Scientist: The target is an FeS cluster biogenesis domain-containing protein from Paenibacillus: MKLSVDKHAAELYIREMGLAAGDALRIFVRLGGCGSVQPGLSLGIMKEVPRDPGIEQVVEGVRFYMEKDNLWYLDNRDLYVRYDGSEDDVYFDVQ

The starting binder is a nanobody: EVQLVESGGGLVQPGGSLRLSCAASGGISDDLTLGWFRQAPGKEREFVAAIRLSDGTTAYADSVKGRFTISADNSKNTAYLQMNSLKPEDTAVYYCAKMPERRPYDWGQGTLVTVSS

Here is the predicted structure of the unmutated complex.
């Protein structure tokens, strides 16, 4: 179970959220939302200092991570933060 | 601080039903989300169901969808898990959890459900 963040996706977050090197982005499970890994659940992302990270990756100087108590969502699969160049957009993919 | 008290576990035959309760007390916010997880011996804790008390939004694991129903009584800050058509595979310790977005989860002590002939 790993976290893999596309470089272009990281660049989009840095630009859109005004991030600096050393900043951290938490990927978290929320109730509700559109079609994703499980109906009725989705992933969000926010700037937040880590507490008890379970998986993480530093990309372009920014720490992307998911807290241990949220890892159940992945069901021992990998989380990818992908970039869609045709839409200049990011999306979460669990494989 | 929030305290969670589970109840309703027990021994039941396959095809039977049980209803679990999780009462939340202490400092409770408008965005209270309660969930049920389960852990069978030698396995990792897995998600079962969750409900957001403010608007009734629910989610279910595929393995229980159609058999289990989560509901809430906001006046009692209590979530209920109605478990129908129980199978031996449902045997586990069931944990209630408070699932805030911006804080660590709080966990109950668990209640044992055994589905066996």
């Amino acid at each position: 179970m790993k976290l893999s963040v596309d470089k272009h996706a990281a660049e989009l977050y840095i630009r859109e959220m005004g991030l600096a090197a050393g900043d951290a982005l938490r990927i978290f499970v929320r109730l509700g939302g559109c079609g994703s890994v499980q109906p009725g659940l989705s992933l969000g992302i926010m700037k937040e200092v880590p507490r008890d990270p379970g998986i993480e990756q530093v990309v372009e100087g920014v720490r992307f991570y998911m807290e241990k108590d949220n890892l159940w969502y992945l069901d021992n699969r990998d989380l990818y933060v992908r970039y869609d160049g045709s839409e200049d957009d990011v999306y979460f993919d669990v494989q | 601080e929030v305290q969670l008290v589970e109840s309703g576990g027990g021994l039941v035959q396959p095809g039977g039903s049980l209803r679990l309760s999780c009462a939340a007390s202490g400092g409770i916010s408008d965005d209270l989300t309660l969930g049920w997880f389960r852990q069978a011996p030698g396995k990792e804790r897995e998600f079962v169901a969750a409900i957001r008390l403010s608007d009734g939004t629910t989610a279910y694991a595929d393995s229980v969808k159609g058999r289990f129903t989560i509901s809430a009584d906001n006046s009692k800050n209590t979530a209920y898990l109605q478990m129908n058509s129980l199978k031996p595979e449902d045997t586990a310790v069931y944990y209630c959890a408070k699932m805030p977005e911006r804080r660590p989860y709080d966990w109950g002590q668990g209640t044992l459900v055994t589905v066996s002939s």

Where do they meet?

Colleague: The structures and binding outcomes here are all computed, not measured, and numbering runs sequentially along each chain. The binder's framework residues Phe37 and Phe47 lie against the target's helical Trp72, while CDR2 covers target Leu31, Gly40 and Leu41. CDR3 reaches Trp72 too, along with the target's Arg26, Met46, Arg51 and Asp69. Each round is compared with the working design, the best so far.

Scientist: Is the binder's p.Pro104Ile variant better, worse or the same for binding?

Colleague: Far worse, by prediction. Pro104 in CDR3 rests against target Arg51, and with isoleucine there is no reliable pose. A branched hydrophobic group may be a poor neighbor for this charged patch.

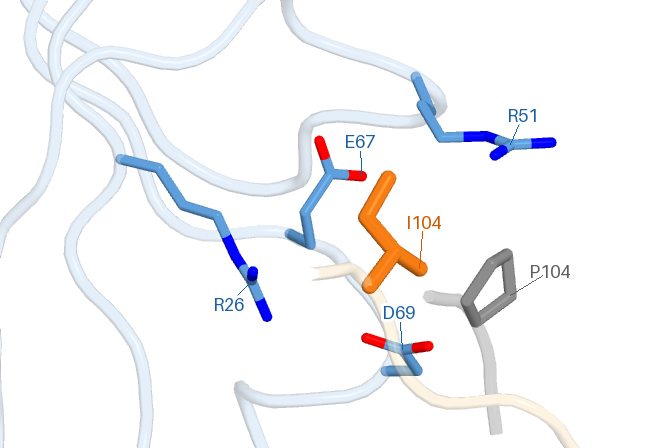
The p.Pro104Ile site near target Arg26, Arg51, Glu67 and Asp69, with the old side chain gray, the new one orange and target residues blue. Dashes in these pictures mark polar contacts in a single prediction; some don't hold up in repeat predictions, and the text doesn't count them.

Scientist: Does p.Arg102Tyr cost us anything?

Colleague: Yes, predicted binding drops. Both side chains at this CDR3 position contact target Met46, but the backbone hydrogen bond switches from target Arg51 to Arg26. Binder Arg103 ends up near the like-charged Arg51, which may hurt, and binder Tyr105 loses its hydrogen bond to target Trp72.

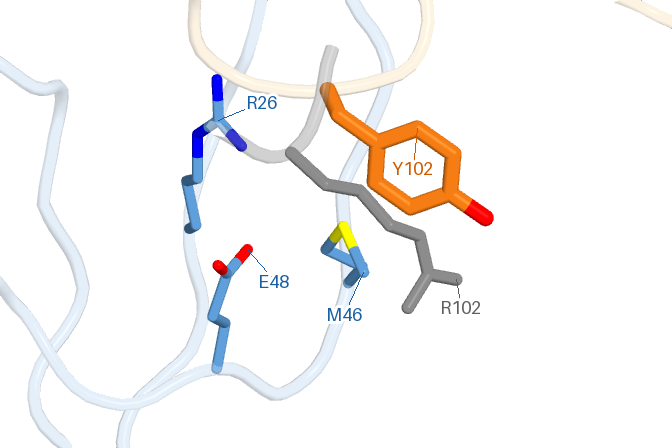
The p.Arg102Tyr change with target Arg26, Met46 and Glu48.

Scientist: Can I order p.Glu101Asp without worrying about losing binding?

Colleague: No, binding is expected to fall. Glu101 in CDR3 hydrogen-bonds through its backbone to target Arg26, and the aspartate variant has no dependable pose. The charge is the same, so the shorter reach may be the trouble.

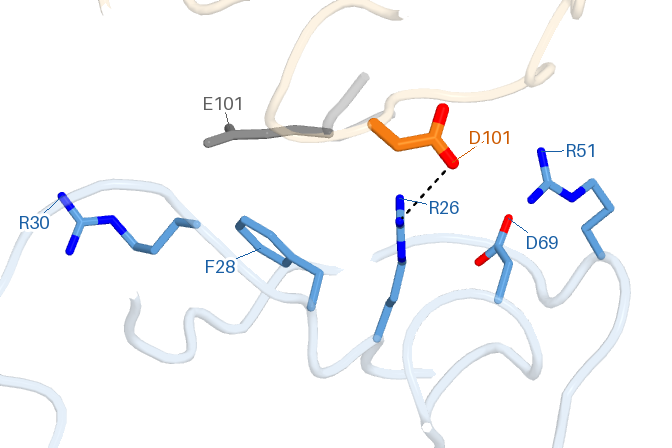
The p.Glu101Asp change with target Arg26, Phe28, Arg30, Arg51 and Asp69.

Scientist: Following p.Pro100Asp, how does the binder compare with the working design?

Colleague: It is predicted to bind comparably, and Pro100 stays. Neither residue makes a lasting target contact from this CDR3 position. The hydrogen bond from binder Tyr105 to target Trp72 disappears again, so that bond alone seems dispensable.

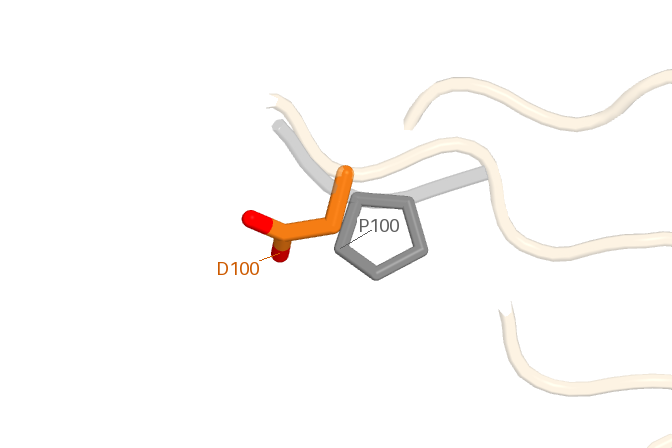
The p.Pro100Asp change, with no target residue near enough to draw.

Scientist: Is p.Glu101Gln better, worse or the same?

Colleague: Worse, in the prediction. Where glutamate has its backbone bond to target Arg26, glutamine gives no trustworthy pose. It keeps the length but drops the charge. Together with aspartate, that suggests both matter beside the target's Arg26 and Arg30.

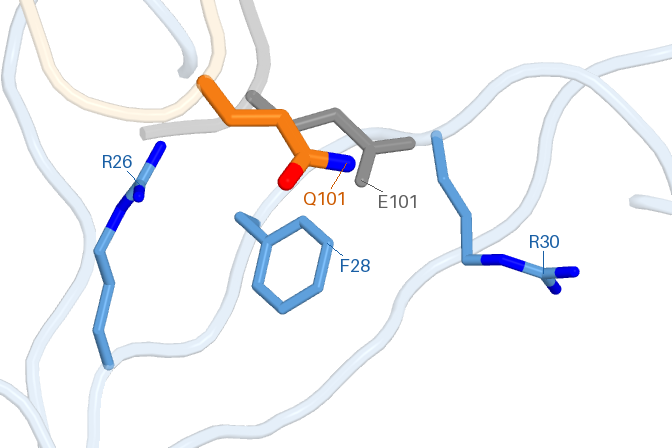
The p.Glu101Gln change with target Arg26, Phe28 and Arg30.

Scientist: Do we give up any binding with p.Ala50Ser?

Colleague: Yes, a large loss is predicted. Ala50 in CDR2 only grazes target Leu31, yet the serine variant cannot be placed with confidence. A hydroxyl may be costly beside that hydrophobic side chain, though so light a contact hardly explains the size of the drop.

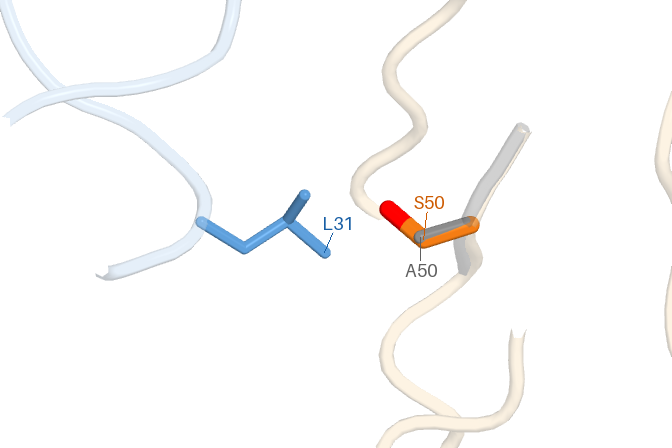
The p.Ala50Ser variant laid onto the earlier design's pose, beside target Leu31.

Scientist: Can I order p.Tyr105Trp and count on keeping binding?

Colleague: No, expect a steep fall. Tyr105 in CDR3 lies against target Asp69, bonds to it through the backbone, and hydrogen-bonds to target Trp72. Tryptophan yields no convincing pose. Its larger ring system probably fits poorly against this helix.

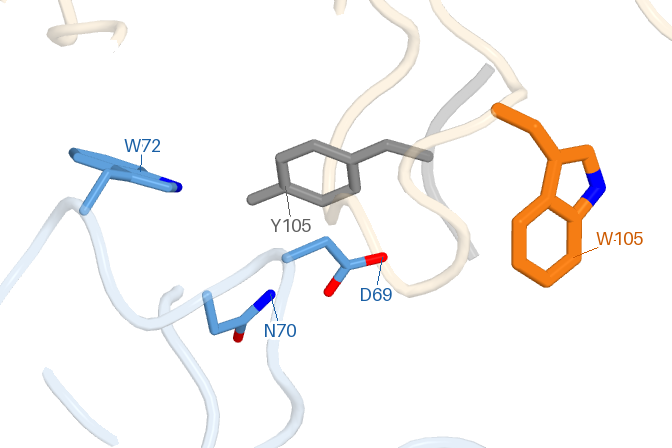
The p.Tyr105Trp variant laid onto the earlier design's pose, with target Asp69, Asn70 and Trp72.

Scientist: How does the binder compare after p.Pro104Gln?

Colleague: It is predicted to bind better, and becomes the working design. Glutamine keeps proline's contact with target Arg51, while binder Thr33 and Ala50 now settle against target Leu31. A flexible polar side chain plausibly suits these charged surroundings better than isoleucine, and may let the whole binder seat more closely.

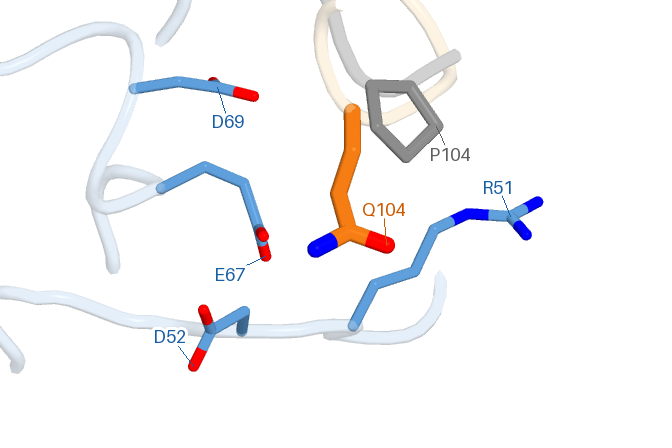
The p.Pro104Gln change with target Arg51, Asp52, Glu67 and Asp69.

Scientist: Is p.Thr33Val better, worse or the same?

Colleague: Better, as modelled, so we carry it forward. Both residues contact target Leu31 from CDR1. Valine has nearly threonine's shape, with a methyl in place of the hydroxyl, which likely makes it a better partner for leucine. The gain comes even though binder Ala50 loses its packing there.

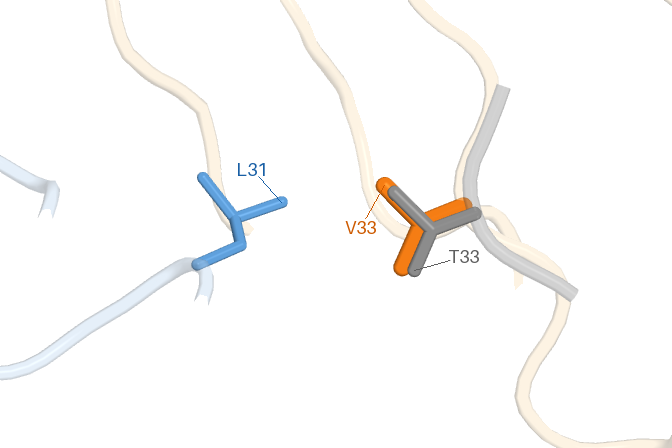
The p.Thr33Val change beside target Leu31.

Scientist: Does p.Thr58Ile cost any binding?

Colleague: No, predicted binding holds about level, and we keep threonine. Thr58 in CDR2 just brushes target Leu31 and Gly40, and isoleucine brushes only Leu31. Binder Ala50 and Arg52 gain packing on that leucine without clear benefit. Position 58 seems too peripheral for extra hydrophobicity to pay.

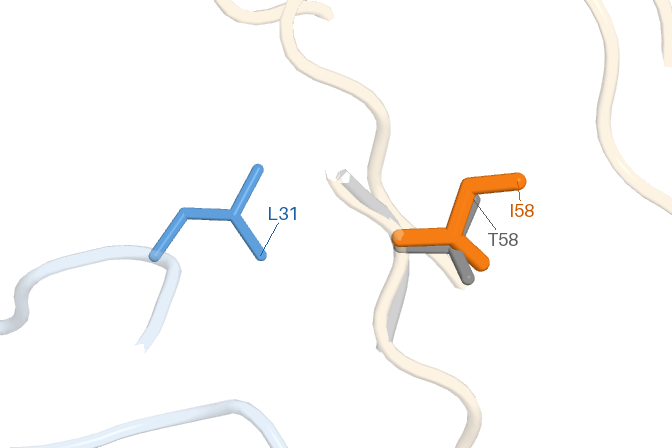
The p.Thr58Ile change beside target Leu31.

Scientist: Can I order p.Arg52Leu without risking binding?

Colleague: No, a sharp drop is predicted. The binder's Arg52, in CDR2, hydrogen-bonds to the backbone of target Leu31. Leucine packs against that residue but cannot make the bond. Apparently the backbone there needs a polar partner, and hydrophobic contact is no substitute.

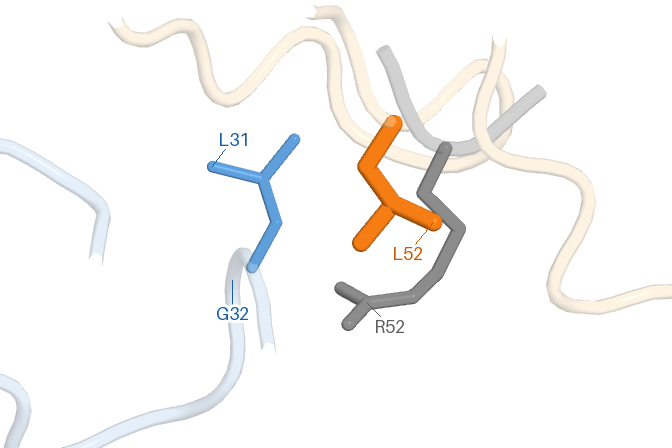
The p.Arg52Leu change with target Leu31 and Gly32.

Scientist: Where does p.Arg103Lys leave us against the working design?

Colleague: Its predicted binding is far worse. At this CDR3 position, arginine and lysine both merely skim target Arg26 and Arg51, and binder Arg52 gains packing on target Leu31. The contacts don't explain the loss.

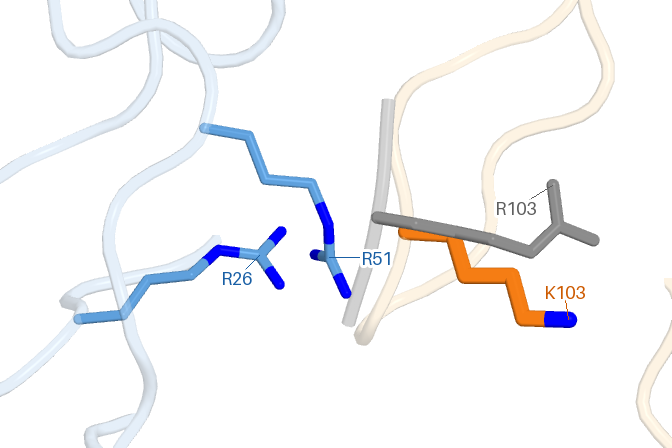
The p.Arg103Lys change with target Arg26 and Arg51.

Scientist: And is p.Arg103Gly better, worse or the same?

Colleague: Better, by prediction, and it joins the working design. Arginine has only glancing contacts, whereas glycine's backbone hydrogen-bonds to target Arg26 and Glu48. Binder Arg102 gains packing on Glu48, and binder Ala50 on target Leu31. Removing the side chain probably lets the loop draw close, and it takes a positive charge away from two target arginines.

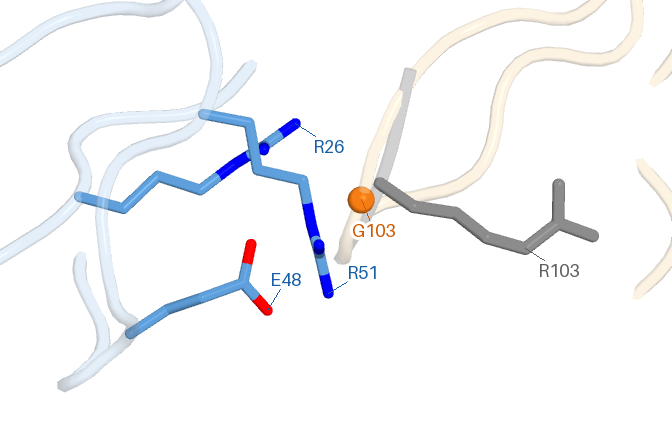
The p.Arg103Gly change with target Arg26, Glu48 and Arg51.

Scientist: Does p.Gly103Ser cost us anything?

Colleague: Yes, modelled binding weakens. Serine loses both of glycine's backbone bonds and only grazes target Arg26. Binder Arg102 picks up a backbone bond to Arg26 but stops packing on target Glu48. Binder Glu101 loses its own bond to Arg26 and the salt bridge it has by now with target Arg30. Even a small side chain seems to disturb this loop, perhaps because it needs a backbone shape that glycine adopts most easily.

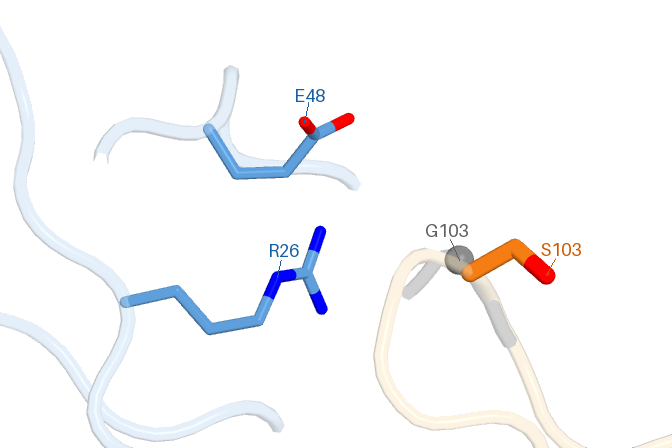
The p.Gly103Ser change with target Arg26 and Glu48.

Scientist: Can I order p.Gln104Trp without worrying about binding?

Colleague: No, it is expected to bind far less well. Tryptophan still lies against target Arg51, and binder Glu101 gains packing on target Arg30. But target Glu48 loses both its packing with binder Arg102 and its bond to binder Gly103. The bulky ring may displace the loop and, like isoleucine, suit this polar patch badly.

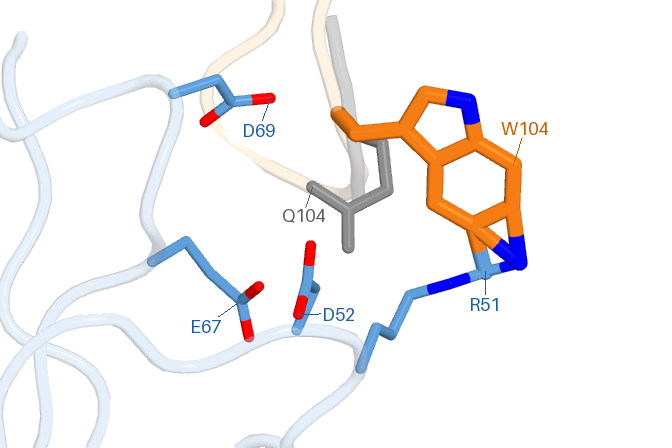
The p.Gln104Trp change with target Arg51, Asp52, Glu67 and Asp69.

Scientist: Following p.Pro100Tyr, how does the binder compare?

Colleague: Much worse, in the prediction. Proline now lightly touches target Arg26, while tyrosine finds no steady partner. Binder Arg102 and Gly103 gain backbone bonds to target Arg26 and Asn70, respectively. However, binder Ala50 and Thr57 come away from target Leu31, and binder Met99 from target Trp72. Since aspartate is tolerated in an earlier design, bulk may matter more here than the loss of proline.

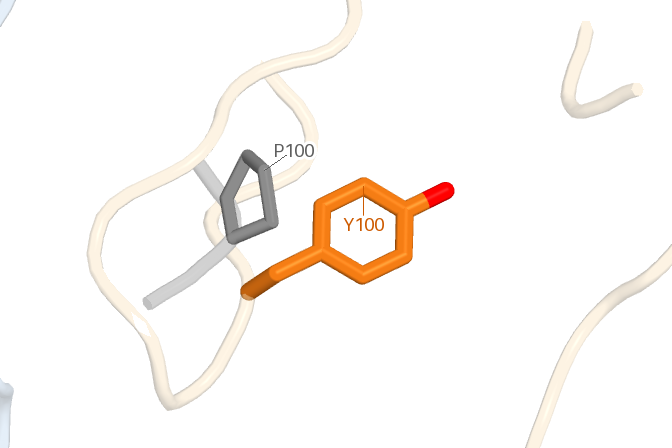
The p.Pro100Tyr change, with no target residue within drawing range.

Scientist: Is p.Glu101Trp better, worse or the same?

Colleague: Far worse, as computed. Glutamate makes a backbone bond to target Arg26, packs against Phe28 and forms a salt bridge with Arg30. Tryptophan offers only packing, on target Phe28 and Met46. Binder Arg102 also loses its packing and salt bridge with target Glu48, and binder Ala50 leaves target Leu31. All three replacements point to a need for a long acidic side chain.

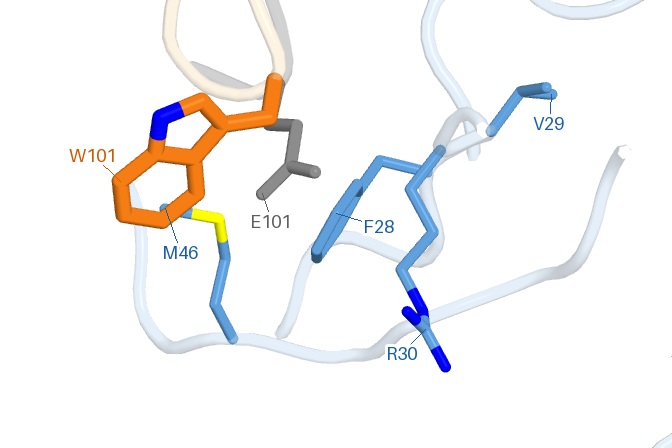
The p.Glu101Trp change with target Phe28, Val29, Arg30 and Met46.

Scientist: Does p.Tyr105Arg cost us binding?

Colleague: Yes, a great deal, by prediction. The pose shifts, and tyrosine's contacts with target Asp69 and Trp72 give way to an arginine near target Arg51, where repulsion is likely. Binder Pro100 gains packing on target Phe28, but binder Glu101 loses Phe28 and the Arg30 salt bridge, and binder Arg102 leaves target Met46. With tryptophan also faring badly, the site seems to prefer tyrosine's particular size and chemistry.

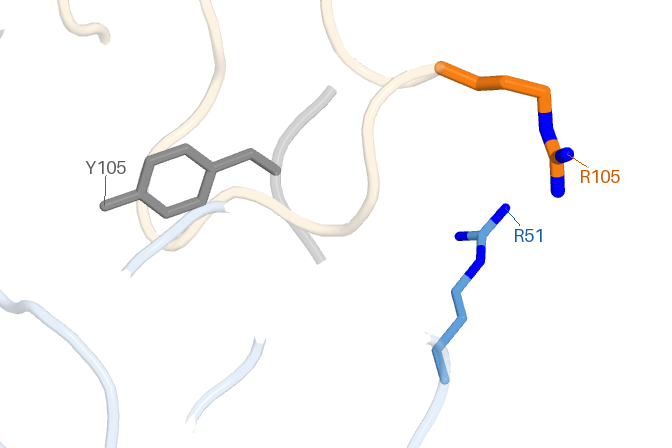
The p.Tyr105Arg change near target Arg51, with the old binder laid onto the new pose.

Scientist: Which design comes out best overall?

Colleague: The one carrying p.Thr33Val/p.Arg103Gly/p.Pro104Gln, which has a confidently modelled interface and is predicted to bind far better than the start: EVQLVESGGGLVQPGGSLRLSCAASGGISDDLVLGWFRQAPGKEREFVAAIRLSDGTTAYADSVKGRFTISADNSKNTAYLQMNSLKPEDTAVYYCAKMPERGQYDWGQGTLVTVSS

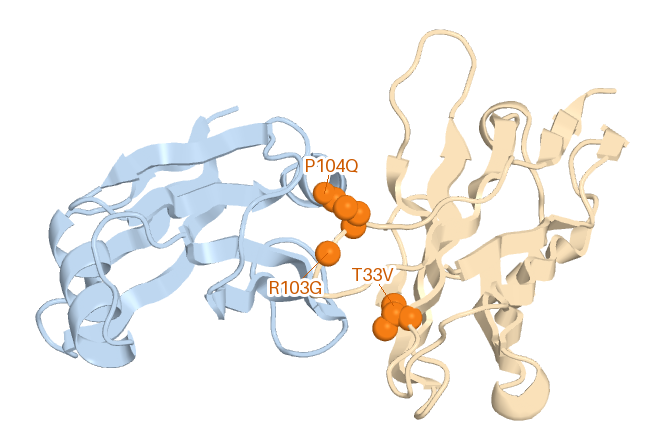
The whole final complex, with the target pale blue, the binder pale orange and the side chains that differ from the start as orange spheres.

Scientist: So what does this target want from a binder?

Colleague: The predictions favor hydrophobic cover for two patches. Target Leu31 takes small nonpolar side chains, binder Val33 and Ala50, with Thr57 alongside and Arg52 bonding to its backbone. Target Trp72 and Leu41 are covered by binder Phe37, Phe47, Met99 and Ala59, though no round varies those.

Across the charged part of the site, they favor a closely fitted CDR3. Binder Glu101 supplies a long acid for target Arg30, and Arg102 pairs with target Glu48 while lying on Met46. Gly103 brings bare backbone to target Arg26 and Glu48, Gln104 sets a flexible polar group against target Arg51, and Tyr105 fits target Asp69 and Trp72.

They argue against bulky rings at binder positions 100, 101, 102 and 104, a shorter or neutral residue at 101, isoleucine at 104, a side chain at 103, and tryptophan or arginine at 105. Around target Leu31, they favor keeping hydroxyls off binder positions 33 and 50, and keeping the hydrogen bond from position 52.